# Nanobody substitutions at a DUF192 domain interface

The target was a DUF192 domain-containing protein from Aeromicrobium.

Target sequence: MTRLIVDGRDVAPVEIADTARSRRRGLLGRDGIDGALWLRPCRHVHGLRMRFDLDIAHVTRSGHVIAVDVLRRNRLGSFQRGTASIIEAERGAFEQWGLVAGSHVAAEPAS

Starting nanobody, numbered sequentially: QVQLQESGGGLVQAGGSLRLSCAASGNPDDLRNMGWYRQAPGKEREFVAAILDGVEKIYADSVKGRFTISRDNAKNTVYLQMNSLKPEDTAVYYCASGNPDYWGQGTQVTVSS

Predicted structure:
């Protein structure tokens, strides 16, 4: 299982959505997620038809988090200049992981 | 600060059409994702249609095939073309922008049988 690394710390499992189908699917049809979904490439997301609220991180091509936000279900997402990919998780997860604007994130295989 | 102003509502017979407009002003980054929601009396506000990043269009199942969202970038205006209207489409229609959420004042659409 791939792991989400935040500032050098392994914090959670992460699923990579790197196909057009998986990016469009996102977390639709789910009641939650263990860890995170990393959509790449992706410039924006929305909460339309989602069953739960999300924490959203806007990530640059180099893995730097430029913004974090809460996306309530059935709401339009924001635009953040410089976004190359987006990490989604259940609302509240980023606080537990210490994932904030200014963090560096990576995806690494489990050891 | 974002400001959104809806217009184009009114009374129409079932099967008829209306075109709603949402004139928008404010920071362009806050206006890249825009959409329409509606609220009938005694019901929760529900999603109708959105245009994301100026190009991607998403519709609620109840309006798909009947409603079309579009955007005129020169006028910074989003439209909702509503065809084949039904009495259950009766609601106050709200224009909305992304997150943070900005909402217009609403425009009444009433579809009579």

All structures and effects were computed, not measured, with each effect drawn from a comparison of predicted interfaces.

## The CDR loops around target H44 and F79

The first mutant of the starting binder, which served as the initial reference, combined L52→I and D53→G in CDR2. L52 had rested against target H44 and H46, and D53 against H44. The predicted interface became neither stronger nor weaker. I52 also reached target L76, but G53 made no stable contact and binder D101 lost its salt bridge to target R75, so gains and losses may have cancelled.

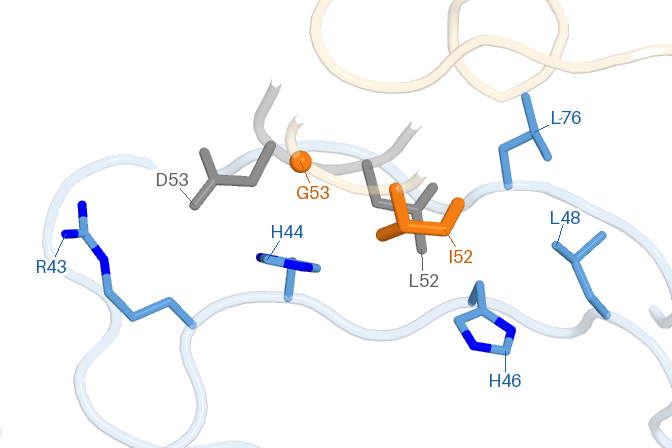
L52→I and D53→G near target H44, H46 and L76, with old side chains gray, new ones orange and target residues blue. Throughout, dashed lines are the polar contacts of just the one model drawn; the description keeps to bonds found in a majority of the models.

G54→N replaced a CDR2 glycine that had no stable target contact. Versus the reference, this mutant was predicted to be the weaker binder. It could not be placed reliably on the target, leaving the cause unclear.

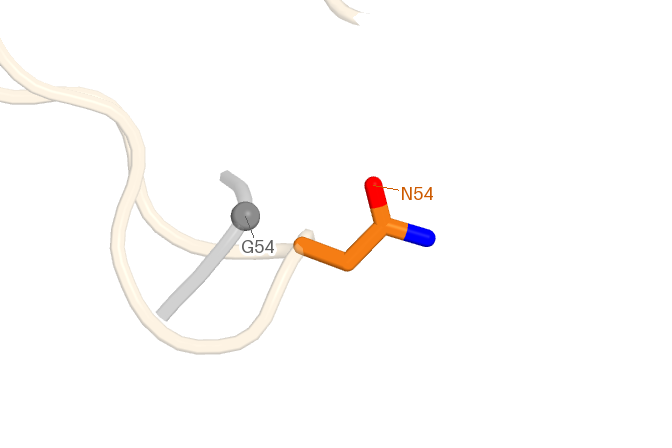
G54→N, with no target residue close enough to be drawn.

R32→A shortened a CDR1 residue that lay against target F79. Once it was introduced, modelled binding was essentially unchanged. A32 still met F79, suggesting that the long, charged side chain was dispensable.

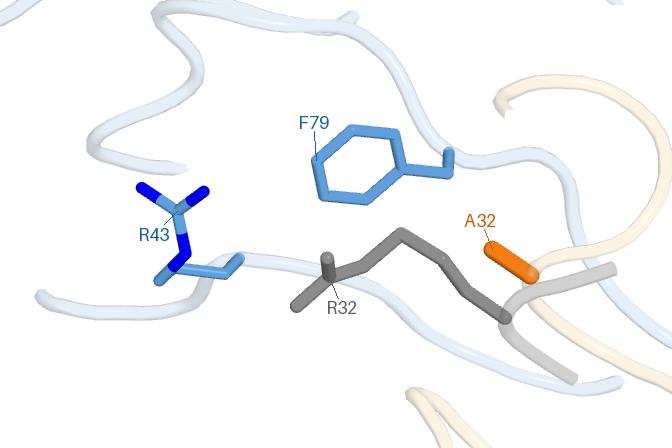
R32→A near target R43 and F79.

P100→S altered a CDR3 proline with no lasting target contact. Predicted binding remained comparable. S100 touched target R75 and hydrogen-bonded to the backbone of target L76, but these contacts brought no evident benefit.

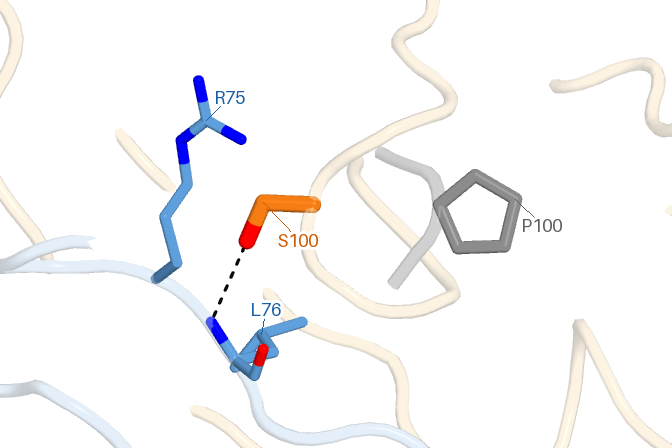
P100→S near target R75 and L76, with the old binder laid onto the new pose.

N33→D in CDR1 was paired with Y59→F in CDR2. N33 had hydrogen-bonded to the backbone of target G77, and the Y59 backbone to target R49. Swapped into the reference, the pair severely impaired predicted binding, and no reliable pose emerged. Aspartate lacks asparagine's hydrogen-bond donor, but the loss could not be assigned to either substitution.

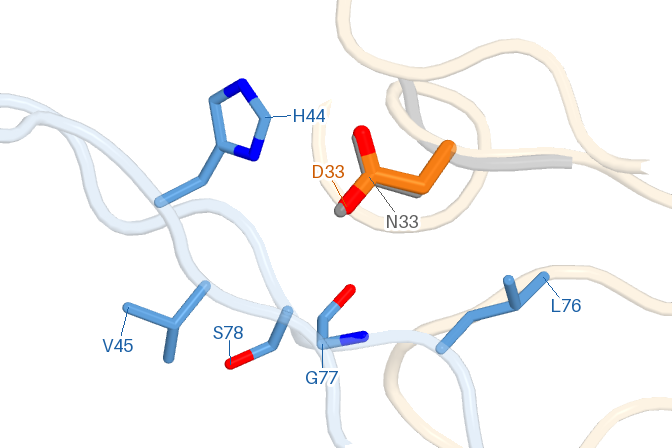
N33→D near target H44, L76 and G77, with the mutant laid onto the earlier design's pose.

The next mutant combined N33→D with D53→E, again changing the binder residues that met target G77 and H44, respectively. The modelled interface was about as strong as before. D33 and E53 both hydrogen-bonded to H44, and D33 touched target L76. These contacts may have offset the lost G77 bond, so aspartate was tolerable in at least this setting.

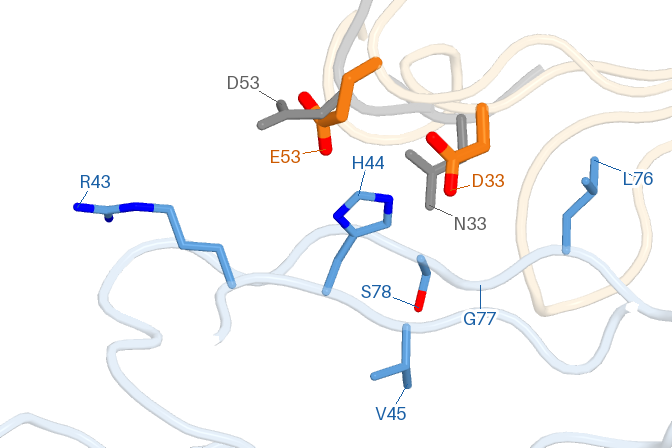
N33→D and D53→E near target H44, L76 and G77.

R32→I placed a branched hydrophobic side chain where arginine had touched target F79. This mutant was predicted to bind about as well as the reference. I32 kept the contact, which seemed indifferent to side-chain size or charge.

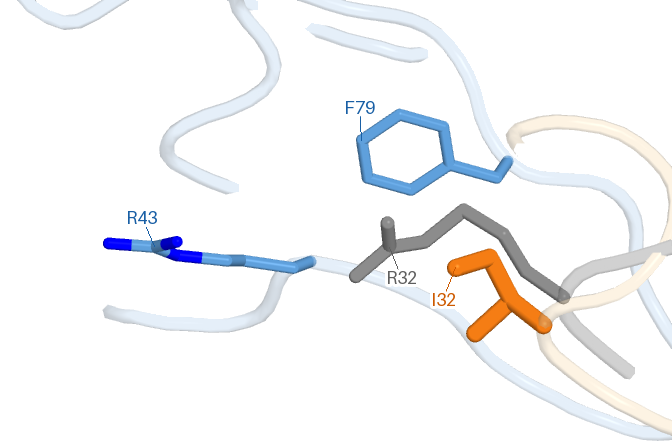
R32→I near target R43 and F79.

R32→A was then combined with L52→F, changing the binder residues that lay against target F79 and against target H44 and H46. With both introduced, the nanobody was predicted to bind far more tightly and became the new reference. F52 spanned H44, H46 and target L76. Binder A50 also reached L76, and N33 gained a hydrogen bond to the backbone of target S78, although D53 lost its contact with H44.

Because R32→A alone had been neutral, F52 was the likelier source of the gain. Isoleucine had also reached L76 without a net benefit, so the broad aromatic ring probably fitted this histidine and leucine surface better.

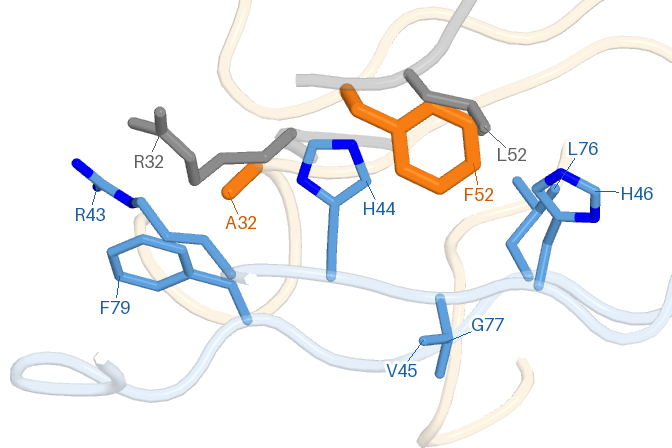
L52→F and R32→A near target H44, H46, L76 and F79.

## The edges of the interface

D29→L in CDR1 was paired with E56→K in CDR2. D29 had touched target F79 and formed a salt bridge with target R81, while E56 had hydrogen-bonded to target H44. Predicted binding deteriorated. L29 kept only the F79 contact, and K56 had no stable partner. Removing two acidic groups probably suited this arginine-rich surface poorly, though their separate effects were unknown.

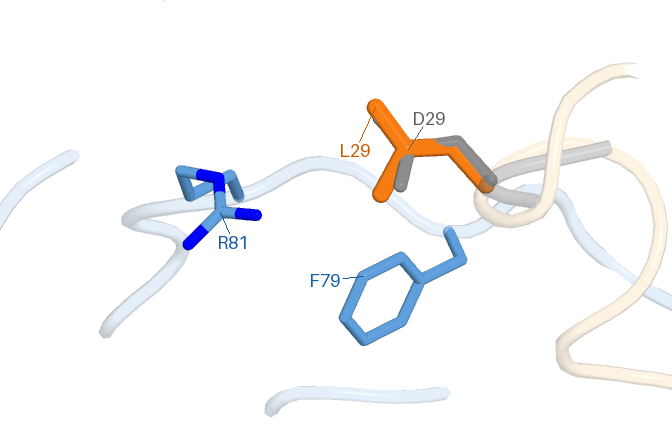
D29→L near target F79 and R81.

I58→T changed a CDR2 residue that rested on target H46 and L48. Swapped into the reference, it impaired modelled binding. T58 only grazed L48, suggesting that the smaller, more polar side chain covered this patch inadequately.

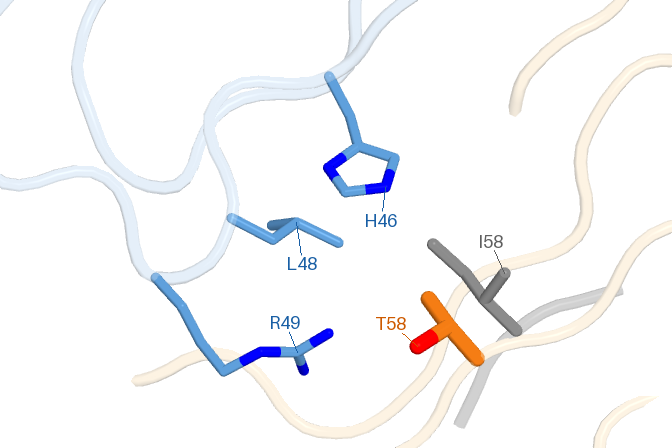
I58→T near target H46, L48 and R49.

Y102→K replaced a CDR3 tyrosine that made no persistent target contact. The predicted interface became stronger, and this mutant became the reference. The K102 backbone hydrogen-bonded to target R75, and binder N99 gained a bond to the backbone of target F79, while I58 lost contact with target H46. Since K102 bonded through its backbone, the benefit may have come from a shift in the loop rather than from the added charge.

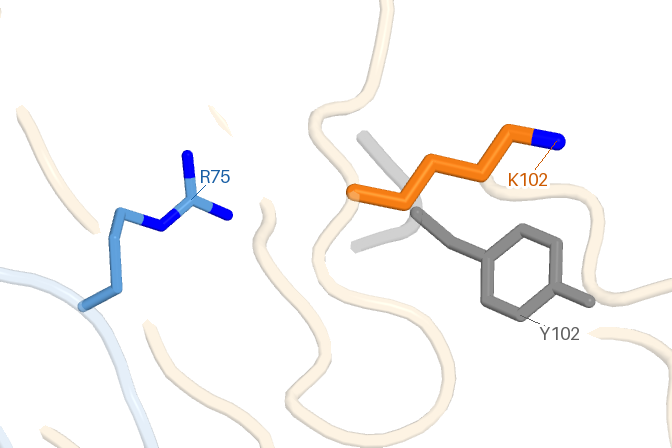
Y102→K near target R75.

## CDR1 and CDR2 around target L76

N33→L replaced the amide that hydrogen-bonded to the backbone of target G77 and S78. Versus the reference, the mutant was predicted to be a much weaker binder. L33 lay against target L76 and G77 but could not form those bonds. Binder I58 regained target H46, yet F52 lost H46 and L76, and A50 lost L76. A nonpolar residue here apparently both removed polar anchoring and disturbed the neighbouring packing.

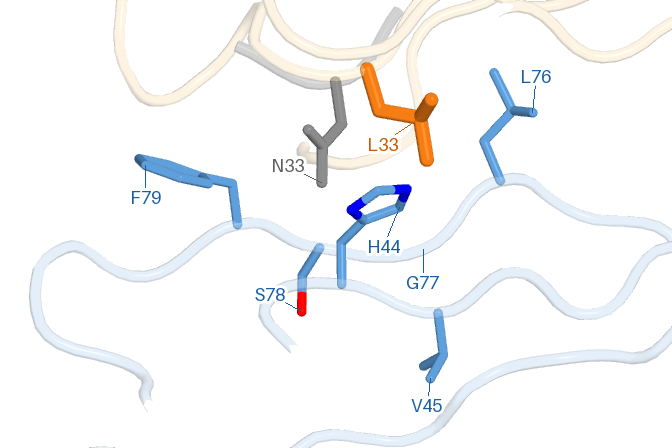
N33→L near target L76, G77 and S78.

M34→A trimmed a CDR1 residue that only brushed target L76. Once it was introduced, the nanobody was predicted to bind more tightly, and it became the reference. A34 remained marginal to the interface, but binder N33 now touched target F79. The effect was probably indirect, with the smaller side chain letting CDR1 settle differently.

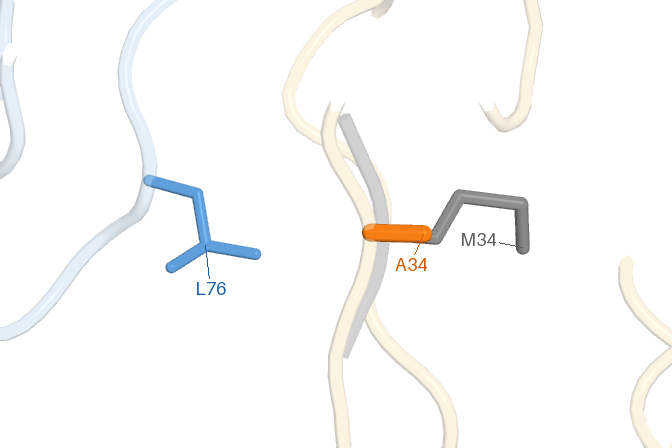
M34→A near target L76.

A34→M was combined with G54→L. A34 had grazed target L76, and G54 had no stable contact. Predicted binding deteriorated sharply. Neither new residue added a contact, and binder N33 lost target F79. Restoring methionine presumably undid the preceding gain, and L54 may have added to the loss, but it was not tested alone.

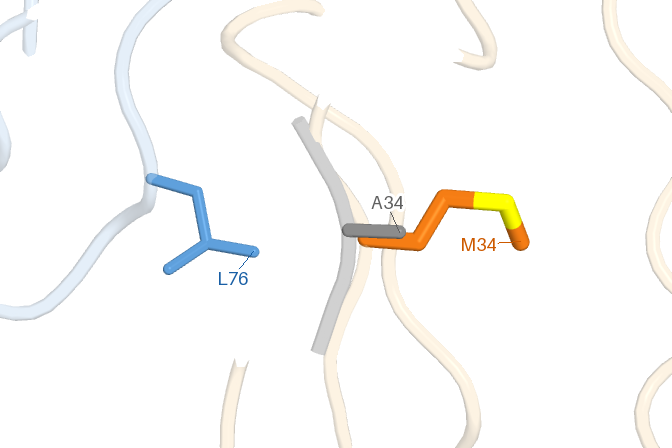
A34→M near target L76.

G54→N was tested again in the current reference, where the glycine still lacked a target partner. This time it left modelled binding about the same. N54 made no stable contact, although binder D53 now touched target F79. The contrast with the earlier result suggested that tolerance here depended on the rest of the binder.

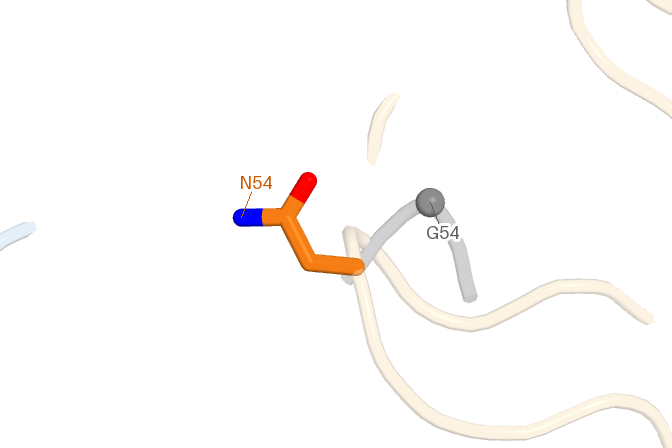
G54→N, with no target residue near enough to be shown.

N33→Y and G35→V enlarged two CDR1 residues. N33 had bonded to the backbone of target G77 and S78 and touched target F79, while G35 had lightly touched target L76. Under these substitutions, the predicted interface became far weaker, and no dependable pose was found. Lost hydrogen bonds and crowding were both plausible causes, and neither substitution could be singled out.

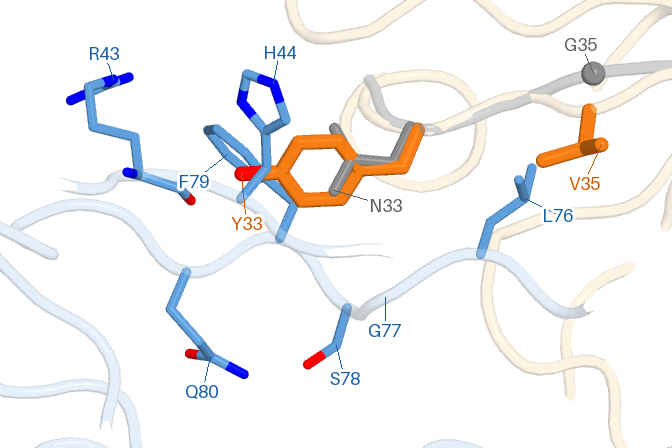
N33→Y and G35→V near target L76, G77, S78 and F79, with the mutant laid onto the earlier design's pose.

F52→S replaced the ring that spanned target H44, H46 and L76. Versus the reference, this mutant was predicted to bind far more weakly. S52 touched only H44, while binder A50 lost L76 and N33 lost target F79. The ring thus appeared to support neighbouring contacts as well as making its own.

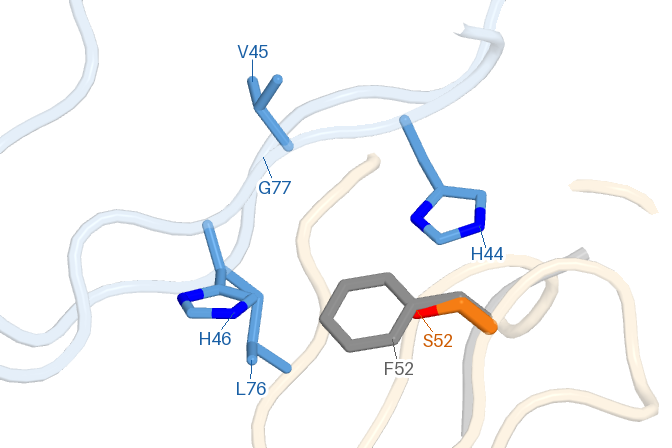
F52→S near target H44, H46 and L76.

## The complete interface

The best design carried R32→A, M34→A, L52→F and Y102→K. Its interface was modelled with confidence, and it was predicted to bind far better than the starting nanobody.

Final sequence: QVQLQESGGGLVQAGGSLRLSCAASGNPDDLANAGWYRQAPGKEREFVAAIFDGVEKIYADSVKGRFTISRDNAKNTVYLQMNSLKPEDTAVYYCASGNPDKWGQGTQVTVSS

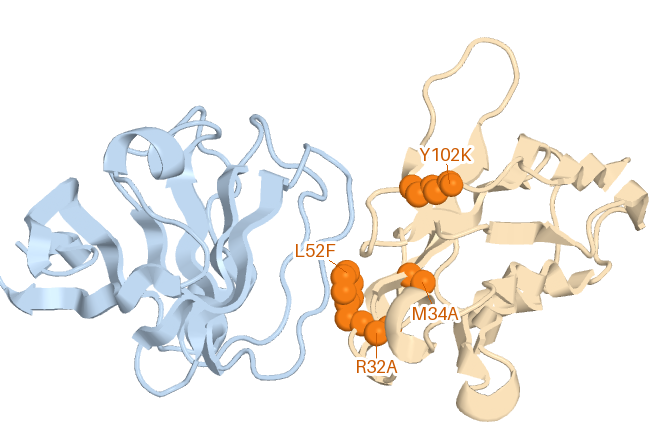
The final complex, with the target pale blue, the binder pale orange and side chains that differ from the start as orange spheres.

The predictions favored a binder built around positions 52 and 33. At 52, they favored phenylalanine, whose ring covered target H44, H46 and L76. At 33, they favored asparagine, which bonded to the backbone of target G77 and S78, although aspartate was tolerated alongside E53. Alanine was preferred to methionine at 34, lysine to tyrosine at 102, and isoleucine to threonine at 58. Positions 32 and 100 accepted the alternatives tried.

Acidic binder residues complemented the target's arginines and a histidine in the final model: D29 met R81, D53 met R43, D101 met R72 and R75, and E56 met H44. Binder Y37, F47, N99 and W103 also made contacts but were never varied.

The predictions argued against a small polar residue at 52 or 58, a bulky hydrophobic one at 33, and the joint loss of the acids at 29 and 56. No replacement of G54 gave a benefit.